Y59 is the lone aromatic residue in a largely polar, charged patch of helices and loops on urease subunit gamma from Staphylococcus aureus. That patch is the target of the antibody Fv discussed here. All structures and outcomes below come from a computational model, so they are plausible but untested by experiment.

Target sequence: MHFTQREQDKLMIVVAAEVARRRKARGLKLNHPEALALISDELLEGARDGKTVAELMSYGRQILNKEDVMDGVEHMITDIEIEATFPDGTKLITVHHPIV

Starting antibody: VH: EVQLLESGGGLVQPGGSLRLSCAASGFTSSDYRDSWVRQAPGKGLEWVSSIRSSDGKTYYADSVKGRFTISRDNSKNTLYLQMNSLRAEDTAVYYCAREYYSGSGPNVSTDVWGQGTTVTVSS VL: QAVLTQPASLSASPGASASLTCTLRSGISASVQKIYWYQQKPGSPPQYLLRYLSERLKQQGSGVPSRFSGSKDASANAGILLISGLQSEDEADYYCMIELDERKVFGGGTKLTVL

Structure prediction before any mutation:
């Protein structure tokens, strides 16, 4: 089985997000890559679930709080920008200060 | 076993002050969020104030902002609510609650409440 | 309009299911909000039941039976607490809560009667 580069990148986000969810469930604080992957995956899944860009900008701030991540990670992730495909085209989702 | 115990409630006249305490015991994690939540007689729950242990940030309901101050004394494992300029509508049972983060089990955070302390504001 | 609206009371039979709703004010979407649920029995403090953002991001409170579950009804702009297999000890007041800009907002509560 052969995946394009874009398909490989999306699979890596999903796998990293699942690892992050397992670690969070065990009580581990997430590092920067784990927090980024989990939030990014939730935004992509939300777009596929039919959430609008406006809804996703709010949703993205509900996923992780400061205590879910290692000290300083909330400051390392000031914005998350991710492209998702919607019925009316590909759009950029920007979530400001996603970890509160 | 974790426990929160409120104290300091009582009867006070309008315009008066009280300081509520919430003694914490049995907690092993230093990561938590503490809140004061009140319940007027026969009414629902109303959030009053919160403080985060990680950075000390505080948050207040609009109804108490400028009159109440939440604080902590880490050496005594005690949460405080300083209530000034009390009004009749502040009459309630005041609960302290802790959302704490543990490094064990499938649920990283949970929520525990004290038994409450009663504040009555009347002349 | 209240930020969260809950029906004042609900009755259901032992062994049946109860579906408790928490409707968010227009302008706040239930589909994007993390919704917390609490149980309070007479004379006792509230106890945390669960929180629900999505099936991938939900959390059951410690010791809370699996017959308590959360969900959402997007068409009603509401969070849902489902209690299946109702038992007499489930008779209590139930509150929903959301966080808006680090501030907590509770619903008015639903008195569940098990008859």
């Amino acid at each position: 089985m052969h995946f394009t580069q874009r398909e490989q990148d999306k699979l890596m986000i999903v796998v990293a997000a699942e690892v992050a969810r397992r670690r969070k469930a065990r009580g581990l604080k997430l590092n920067h890559p784990e927090a980024l992957a989990l939030i990014s995956d939730e935004l992509l899944e939300g777009a596929r679930d039919g959430k609008t860009v406006a809804e996703l900008m709010s949703y993205g701030r509900q996923i992780l709080n400061k205590e879910d991540v290692m000290d300083g990670v909330e400051h390392m992730i000031t914005d998350i920008e991710i492209e998702a495909t919607f019925p009316d085209g590909t759009k950029l989702i920007t979530v400001h200060h996603p970890i509160v | 076993e974790v426990q929160l115990l409120e104290s300091g409630g009582g009867l006070v006249q309008p315009g008066g002050s009280l300081r509520l305490s919430c003694a914490a015991s049995g907690f092993t994690s230093s990561d938590y969020r503490d809140s004061w939540v009140r319940q007027a007689p026969g009414k629902g729950l109303e959030w009053v104030s919160s403080i985060r242990s990680s950075d000390g940030k505080t948050y207040y309901a609009d109804s108490v902002k400028g009159r109440f101050t939440i604080s902590r004394d880490n050496s005594k494992n005690t949460l405080y609510l300083q209530m000034n300029s009390l009004r009749a509508e502040d009459t309630a049972v005041y609960y302290c609650a802790r959302e704490y983060y543990s490094g064990s089990g499938p649920n990283v955070s949970t929520d525990v409440w004290g038994q409450g302390t009663t504040v009555t504001v009347s002349s | 309009q209240a930020v969260l609206t809950q029906p004042a009371s609900l009755s259901a039979s032992p062994g049946a299911s109860a579906s408790l709703t928490c409707t968010l004010r227009s302008g706040i979407s239930a589909s994007v909000q993390k919704i917390y649920w609490y149980q309070q029995k007479p004379g006792s403090p509230p106890q945390y039941l669960l929180r629900y953002l999505s099936e991938r991001l939900k959390q059951q409170g410690s010791g809370v039976p699996s017959r308590f579950s959360g969900s959402k009804d997007a068409s009603a702009n509401a969070g849902i607490l489902l209690i299946s297999g109702l038992q007499s000890e489930d008779e209590a007041d139930y509150y929903c809560m959301i966080e808006l800009d680090e501030r907590k907002v509770f619903g008015g509560g639903t008195k569940l009667t098990v008859l």

Antibody residues are marked HC (heavy chain) or LC (light chain), and unmarked residues belong to the target. Numbering runs sequentially along each chain. Each variant is made from, and compared with, the best design so far, called the parent.

## Variant 1: HC 33 and LC 54

What follows from R to K at HC position 33 and S to F at LC position 54?

Prediction: The variant ranks far worse, and the model cannot place it reliably. In the parent, HC R33 forms a salt bridge with E67, while LC S54 grazes E42 and Y59. Lysine's shorter reach or phenylalanine's bulk could be responsible.

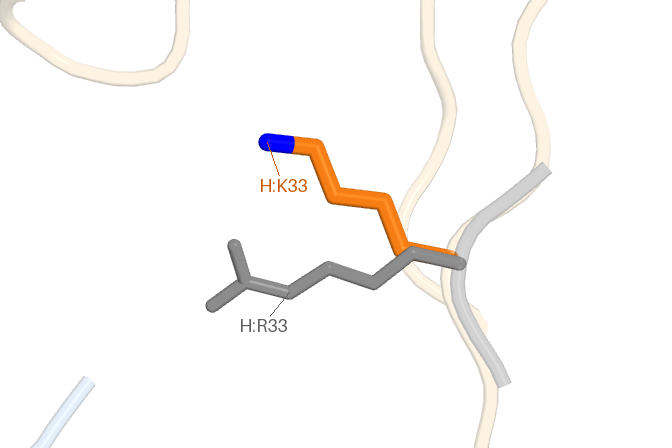
R to K at HC 33, old side chain gray and new orange; target residues, blue in other close-ups, are too distant to draw. These views use one predicted model apiece and draw its polar contacts as dashes; the text counts only contacts that most of the models share.

## Variant 2: HC 104 and 106

How does CDR-H3 take S to Y at HC position 104 and P to K at position 106?

Prediction: It scores level with the parent, which is kept. The tyrosine rests against L28, where serine only brushed R26, but the lysine stays as peripheral as the proline. Hydrogen bonds gained and lost elsewhere may cancel.

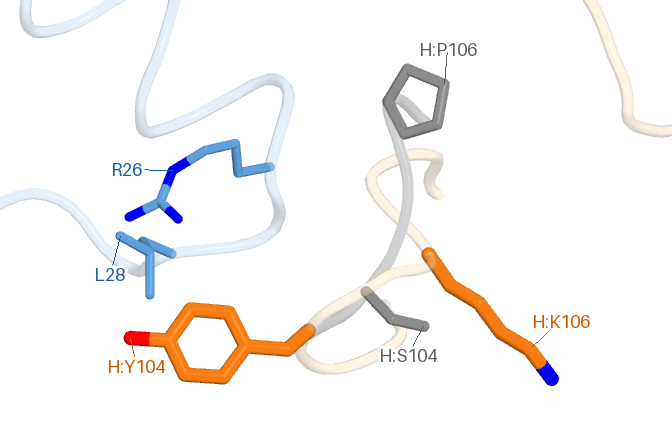
S to Y at HC 104 and P to K at HC 106, with R26 and L28.

## Variant 3: HC 103 and 105

What about G to D at HC position 103 and G to F at position 105?

Prediction: The pair is computed to be strongly unfavorable. Both glycines lightly touched the target around G27, and neither replacement holds a steady contact. HC P106 gains contacts with R26 and G27, suggesting that the added side chains reshape the loop.

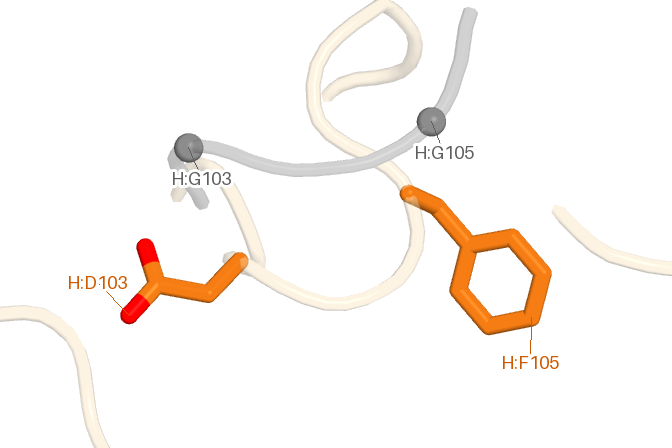
G to D at HC 103 and G to F at HC 105.

## Variant 4: HC 52 and LC 54

How do R to V at HC position 52 and S to H at LC position 54 fare?

Prediction: They make a poorer predicted binder. The histidine gains hydrogen bonds to E42 and Y59, but the valine merely leans on K66, where arginine bonded to the V100 backbone. Salt bridges to K29, E67 and E42 also disappear, probably outweighing the gain.

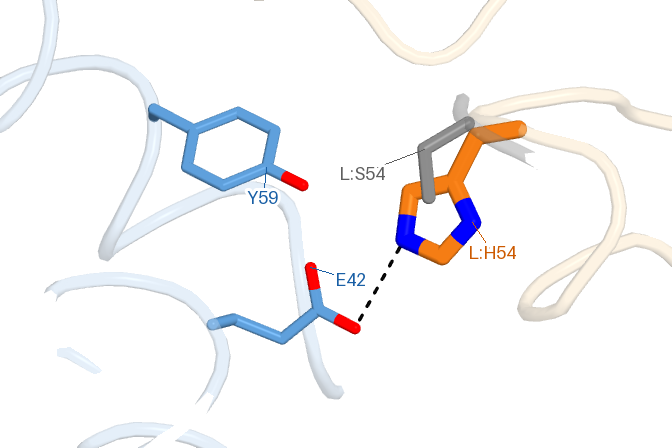
S to H at LC 54, with E42 and Y59.

## Variant 5: LC 31

What does S to L at LC position 31 do?

Prediction: It scores below the parent. Either side chain only skims K51, E55 and Y59, so local contacts do not explain the result. The cost may be indirect, since LC K34 loses its hydrogen bonds with Q62.

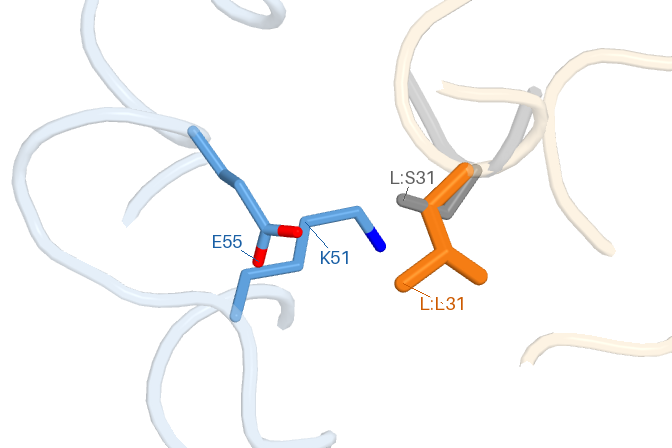
S to L at LC 31, with K51 and E55.

## Variant 6: HC 54 and 106

What comes of S to N at HC position 54 and P to I at position 106?

Prediction: Together they are predicted to destabilize the complex. Both positions remain at the fringe of the interface. E67 switches its salt bridge from HC R33 to HC R52, and LC K34 loses its bond to the Q62 backbone, but no clear cause emerges.

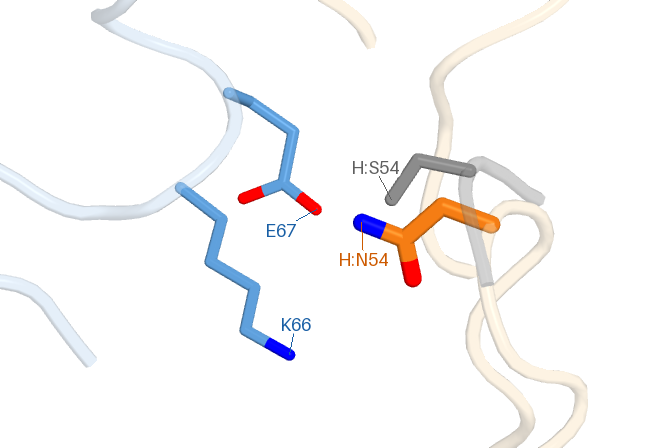
S to N at HC 54, with K66 and E67.

## Variant 7: HC 106 and 108

And P to G at HC position 106 with V to Q at position 108?

Prediction: The ranking hardly moves, so the starting design remains the parent. Valine's packing against G27 gives way to a faint glutamine contact with K24. HC N107 may compensate by settling on G27 and bonding to K24 through its own backbone.

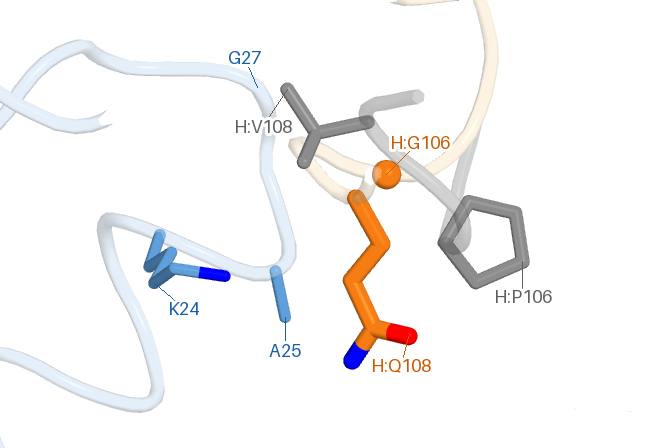
P to G at HC 106 and V to Q at HC 108, with K24, A25 and G27.

## Variant 8: LC 33

What does Q to Y at LC position 33 do?

Prediction: It ranks better and becomes the parent. The CDR-L1 glutamine scarcely reached S58 and Q62, whereas the tyrosine lies against Q62. Its broad ring may help seat the light chain: LC V32 now meets S58, and the LC E99 backbone bonds to Q62.

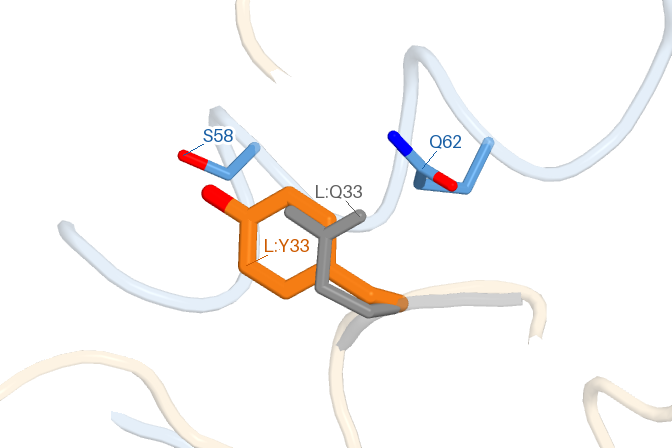
Q to Y at LC 33, with S58 and Q62.

## Variant 9: LC 34 and 56

How do K to R at LC position 34 and R to Y at position 56 compare with the parent?

Prediction: They score below it. LC R34 preserves the backbone bond to Q62. LC Y56 still touches R21, without arginine's charge repulsion, but gives up the E42 salt bridge and contact with E45. Those acidic neighbors plausibly prefer a positive partner.

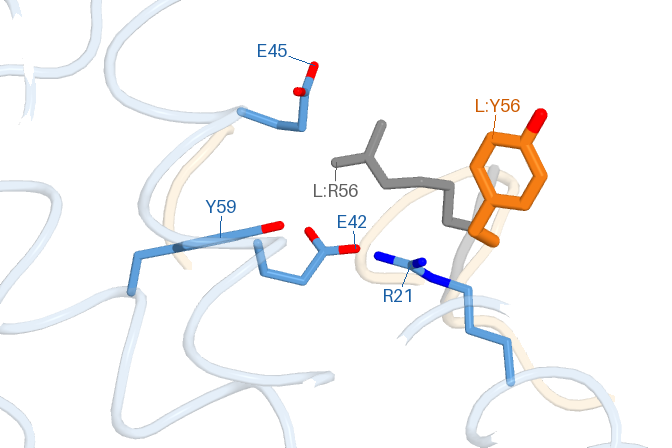
R to Y at LC 56, with R21, E42, E45 and Y59.

## Variant 10: HC 101 and LC 31

What happens with Y to F at HC position 101 and S to L at LC position 31?

Prediction: The pair is computed to be about neutral and is not kept. The tyrosine's hydrogen bonds to the G27 and L28 backbone become phenylalanine packing on the same residues, perhaps an even trade. LC 31 stays marginal.

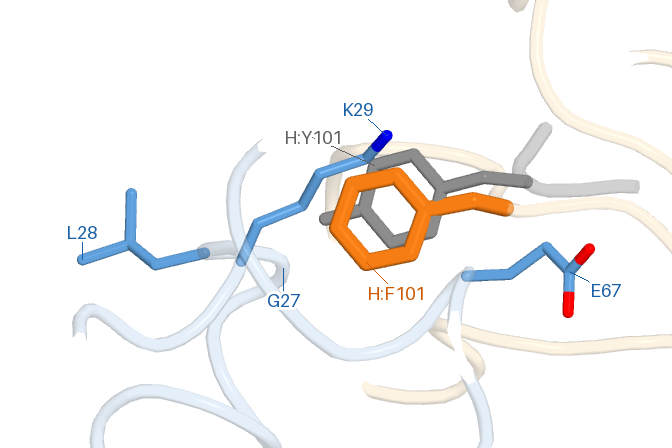
Y to F at HC 101, with G27, L28, K29 and E67.

## Variant 11: LC 33 and 34

How does CDR-L1 take Y to D at LC position 33 and K to P at position 34?

Prediction: This is a much poorer predicted binder, with no dependable placement on the target. Both original residues engaged Q62. Aspartate lacks the ring's packing surface, while proline restricts the backbone and removes its amide hydrogen, so either could undo that grip.

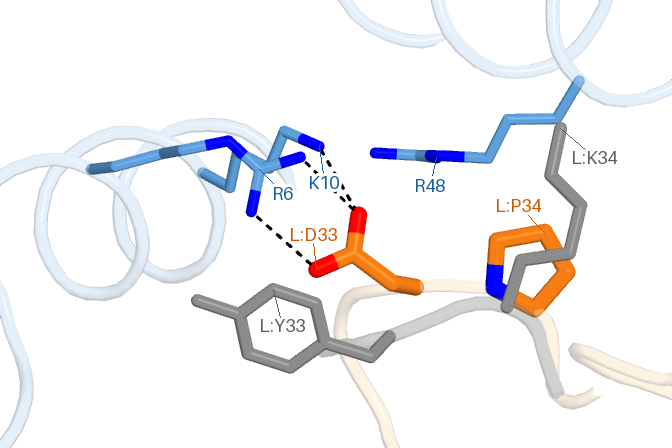
Y to D at LC 33 and K to P at LC 34, with R6, K10 and R48.

## Variant 12: HC 104 and 107

What about S to G at HC position 104 and N to R at position 107?

Prediction: The pair is predicted to stabilize the complex, and both are carried forward. The asparagine had no lasting contact, but HC R107 stretches along K24, G27, L28 and K29, bonds through its backbone to K24, and hydrogen-bonds to the E67 backbone. That reach apparently outweighs the like charge of K29. HC G104 holds no steady contact, though its flexibility could contribute.

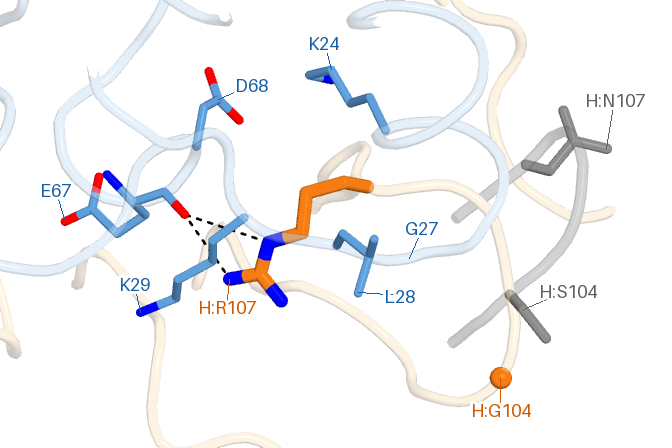
S to G at HC 104 and N to R at HC 107, with K24, G27, K29 and E67.

## Variant 13: HC 101

What does Y to F at HC position 101 do alone?

Prediction: The variant ranks worse. In this parent, the tyrosine rests on E67 and hydrogen-bonds to D68. Phenylalanine keeps the packing but has no hydroxyl to offer the carboxylate, a likely source of the penalty. HC R107 also loses a backbone bond with K24.

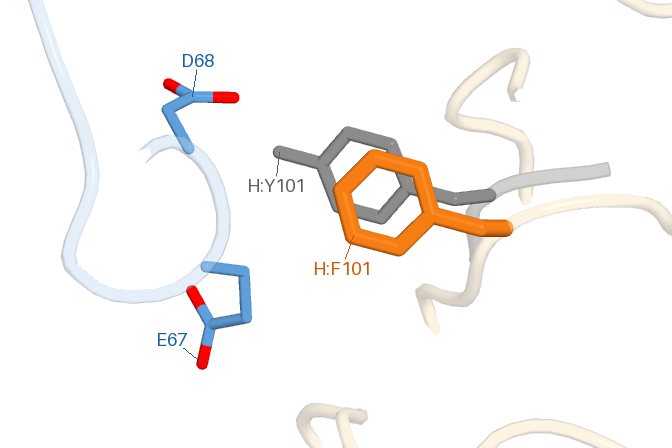
Y to F at HC 101, with E67 and D68.

## Variant 14: LC 31

How does S to L at LC position 31 fare in the current parent?

Prediction: It scores about the same, and serine stays. Both residues only brush K51, E55 and Y59. This time no bonds to Q62 are lost, which may explain the difference from variant 5.

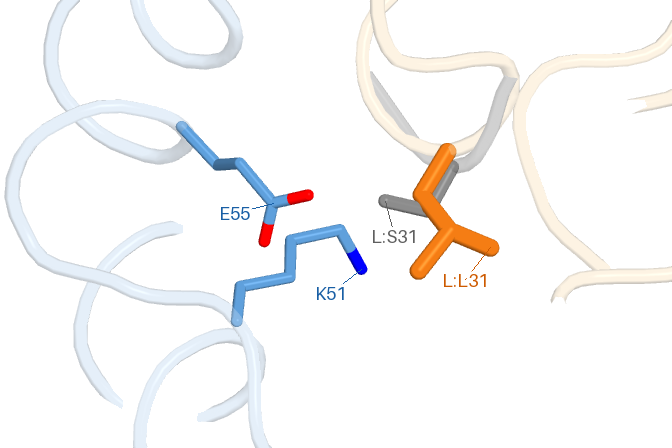
S to L at LC 31, with K51 and E55.

## Variant 15: HC 107 and LC 102

What follows from R to L at HC position 107 and E to Q at LC position 102?

Prediction: The combination is computed to be unfavorable. Leucine retains the backbone bonds with K24 and much of the packing, but its side chain cannot hydrogen-bond to E67. Neutral LC Q102 loses the R61 salt bridge and loosens against V100. Either loss could matter.

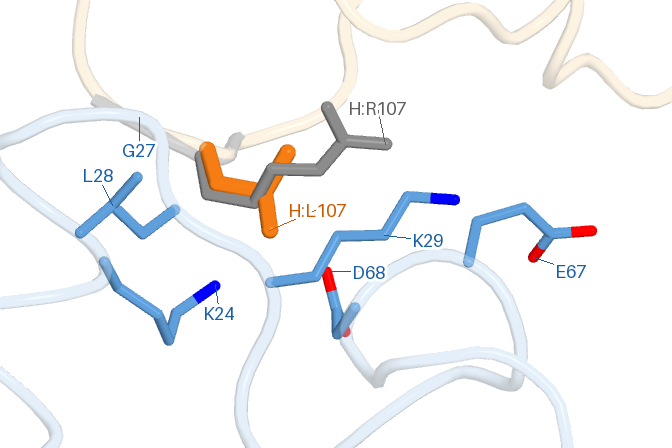
R to L at HC 107, with K24, G27, K29, E67 and D68.

## Variant 16: HC 107 and LC 32

And R to D at HC position 107 with V to K at LC position 32?

Prediction: The variant scores far below the parent, and its position on the target is uncertain. Aspartate is probably too short to span K24 to E67 as arginine did. Lysine, long and charged, may not fit where valine nestled against E55, S58 and Y59.

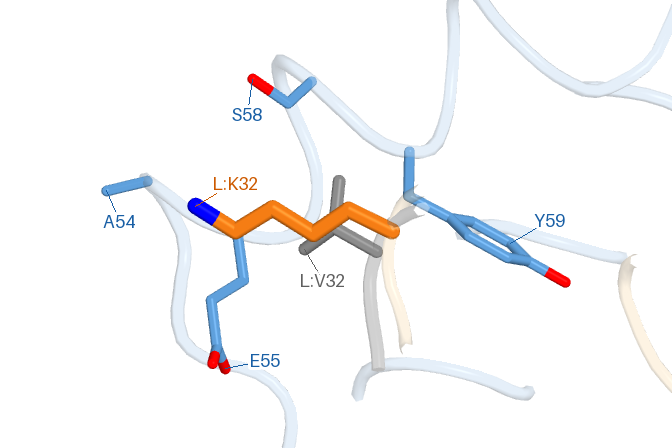
V to K at LC 32, with A54, E55, S58 and Y59.

## Variant 17: LC 32 and 33

What comes of V to A at LC position 32 and Y to E at position 33?

Prediction: The result is a better predicted binder and the new parent. Alanine still sits against E55 and Y59 and adds a backbone bond to Q62, perhaps because its small size lets the loop approach. Glutamate replaces ring packing with hydrogen bonds to S58 and Q62, both able donors to a carboxylate. The pair gains despite losing the salt bridge between LC E102 and R61.

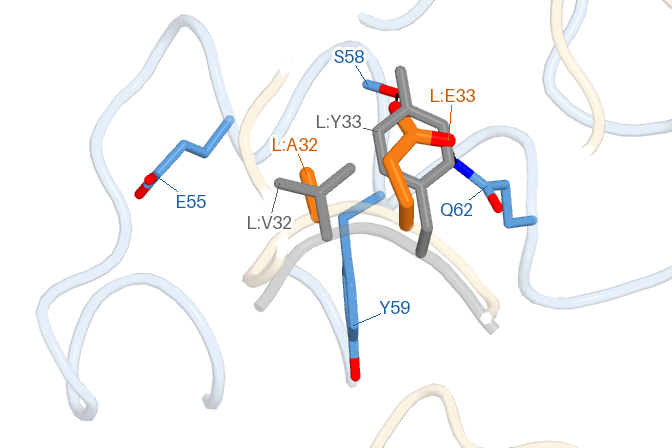
V to A at LC 32 and Y to E at LC 33, with E55, S58, Y59 and Q62.

## Variant 18: LC 34 and 54

How do K to Y at LC position 34 and S to L at position 54 fare?

Prediction: They rank far worse, and no trustworthy complex emerges. The lysine lay against Q62 and bonded to it through its backbone, while the serine just reached Y59. Extra bulk at either position may crowd the interface.

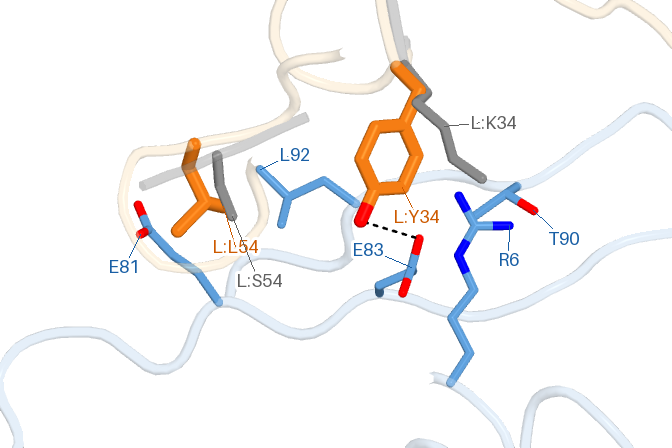
K to Y at LC 34 and S to L at LC 54, with R6, E81, E83, T90 and L92.

## Variant 19: HC 101 and LC 33

What happens with Y to F at HC position 101 and E to Y at LC position 33?

Prediction: The score is essentially unchanged, and the parent stays. HC F101 loses the D68 bond, while LC Y33 keeps a bond to S58 and presses against S58 and Q62. Added packing might offset the lost hydrogen bonds.

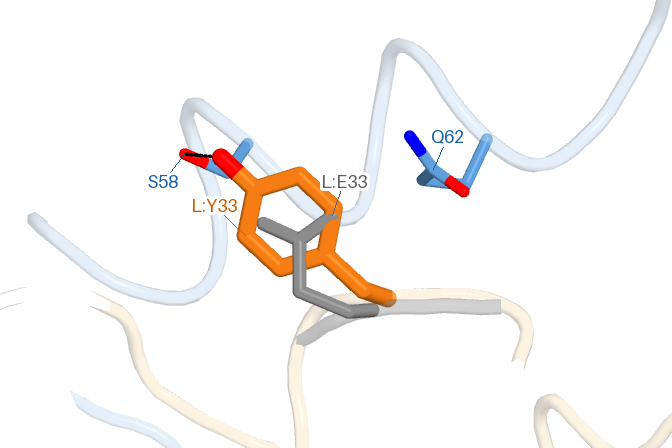
E to Y at LC 33, with S58 and Q62.

## The resulting design

Variant 17 is the best overall and ranks far better than the start, with a confidently modelled interface. It carries S to G at HC position 104, N to R at HC position 107, V to A at LC position 32 and Q to E at LC position 33.

Final antibody: VH: EVQLLESGGGLVQPGGSLRLSCAASGFTSSDYRDSWVRQAPGKGLEWVSSIRSSDGKTYYADSVKGRFTISRDNSKNTLYLQMNSLRAEDTAVYYCAREYYSGGGPRVSTDVWGQGTTVTVSS VL: QAVLTQPASLSASPGASASLTCTLRSGISASAEKIYWYQQKPGSPPQYLLRYLSERLKQQGSGVPSRFSGSKDASANAGILLISGLQSEDEADYYCMIELDERKVFGGGTKLTVL

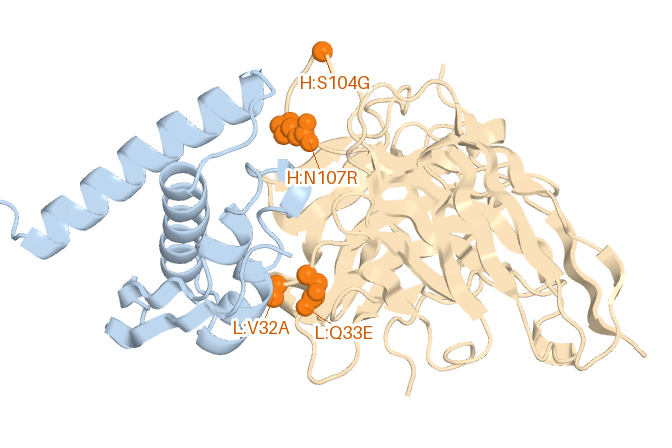
The whole final complex, target pale blue and antibody pale orange, with side chains that differ from the start as orange spheres.

## What does this target want from a binder?

The predictions favor a close fit of CDR-L1 against E55, S58, Y59 and especially Q62. That suggests a small residue at LC 32, glutamate or tyrosine at LC 33 to bond or pack, and lysine retained at LC 34, whose backbone engages Q62.

In CDR-H3, they favor arginine at HC 107, reaching from K24 to E67, although its gain is seen only alongside glycine at HC 104. Tyrosine is preferred at HC 101, where its hydroxyl can meet D68. The best design also keeps salt bridges from HC D31 to K29, HC R33 to E67 and LC R56 to E42, with LC L53 and LC L57 supplying nonpolar contact with Y59 and I63.

The predictions discourage replacing the glycines at HC 103 and 105, adding bulk at LC 54, placing proline or tyrosine at LC 34 or lysine at LC 32, and shortening HC R107. Each of these warnings comes from paired substitutions, so the individual blame remains uncertain.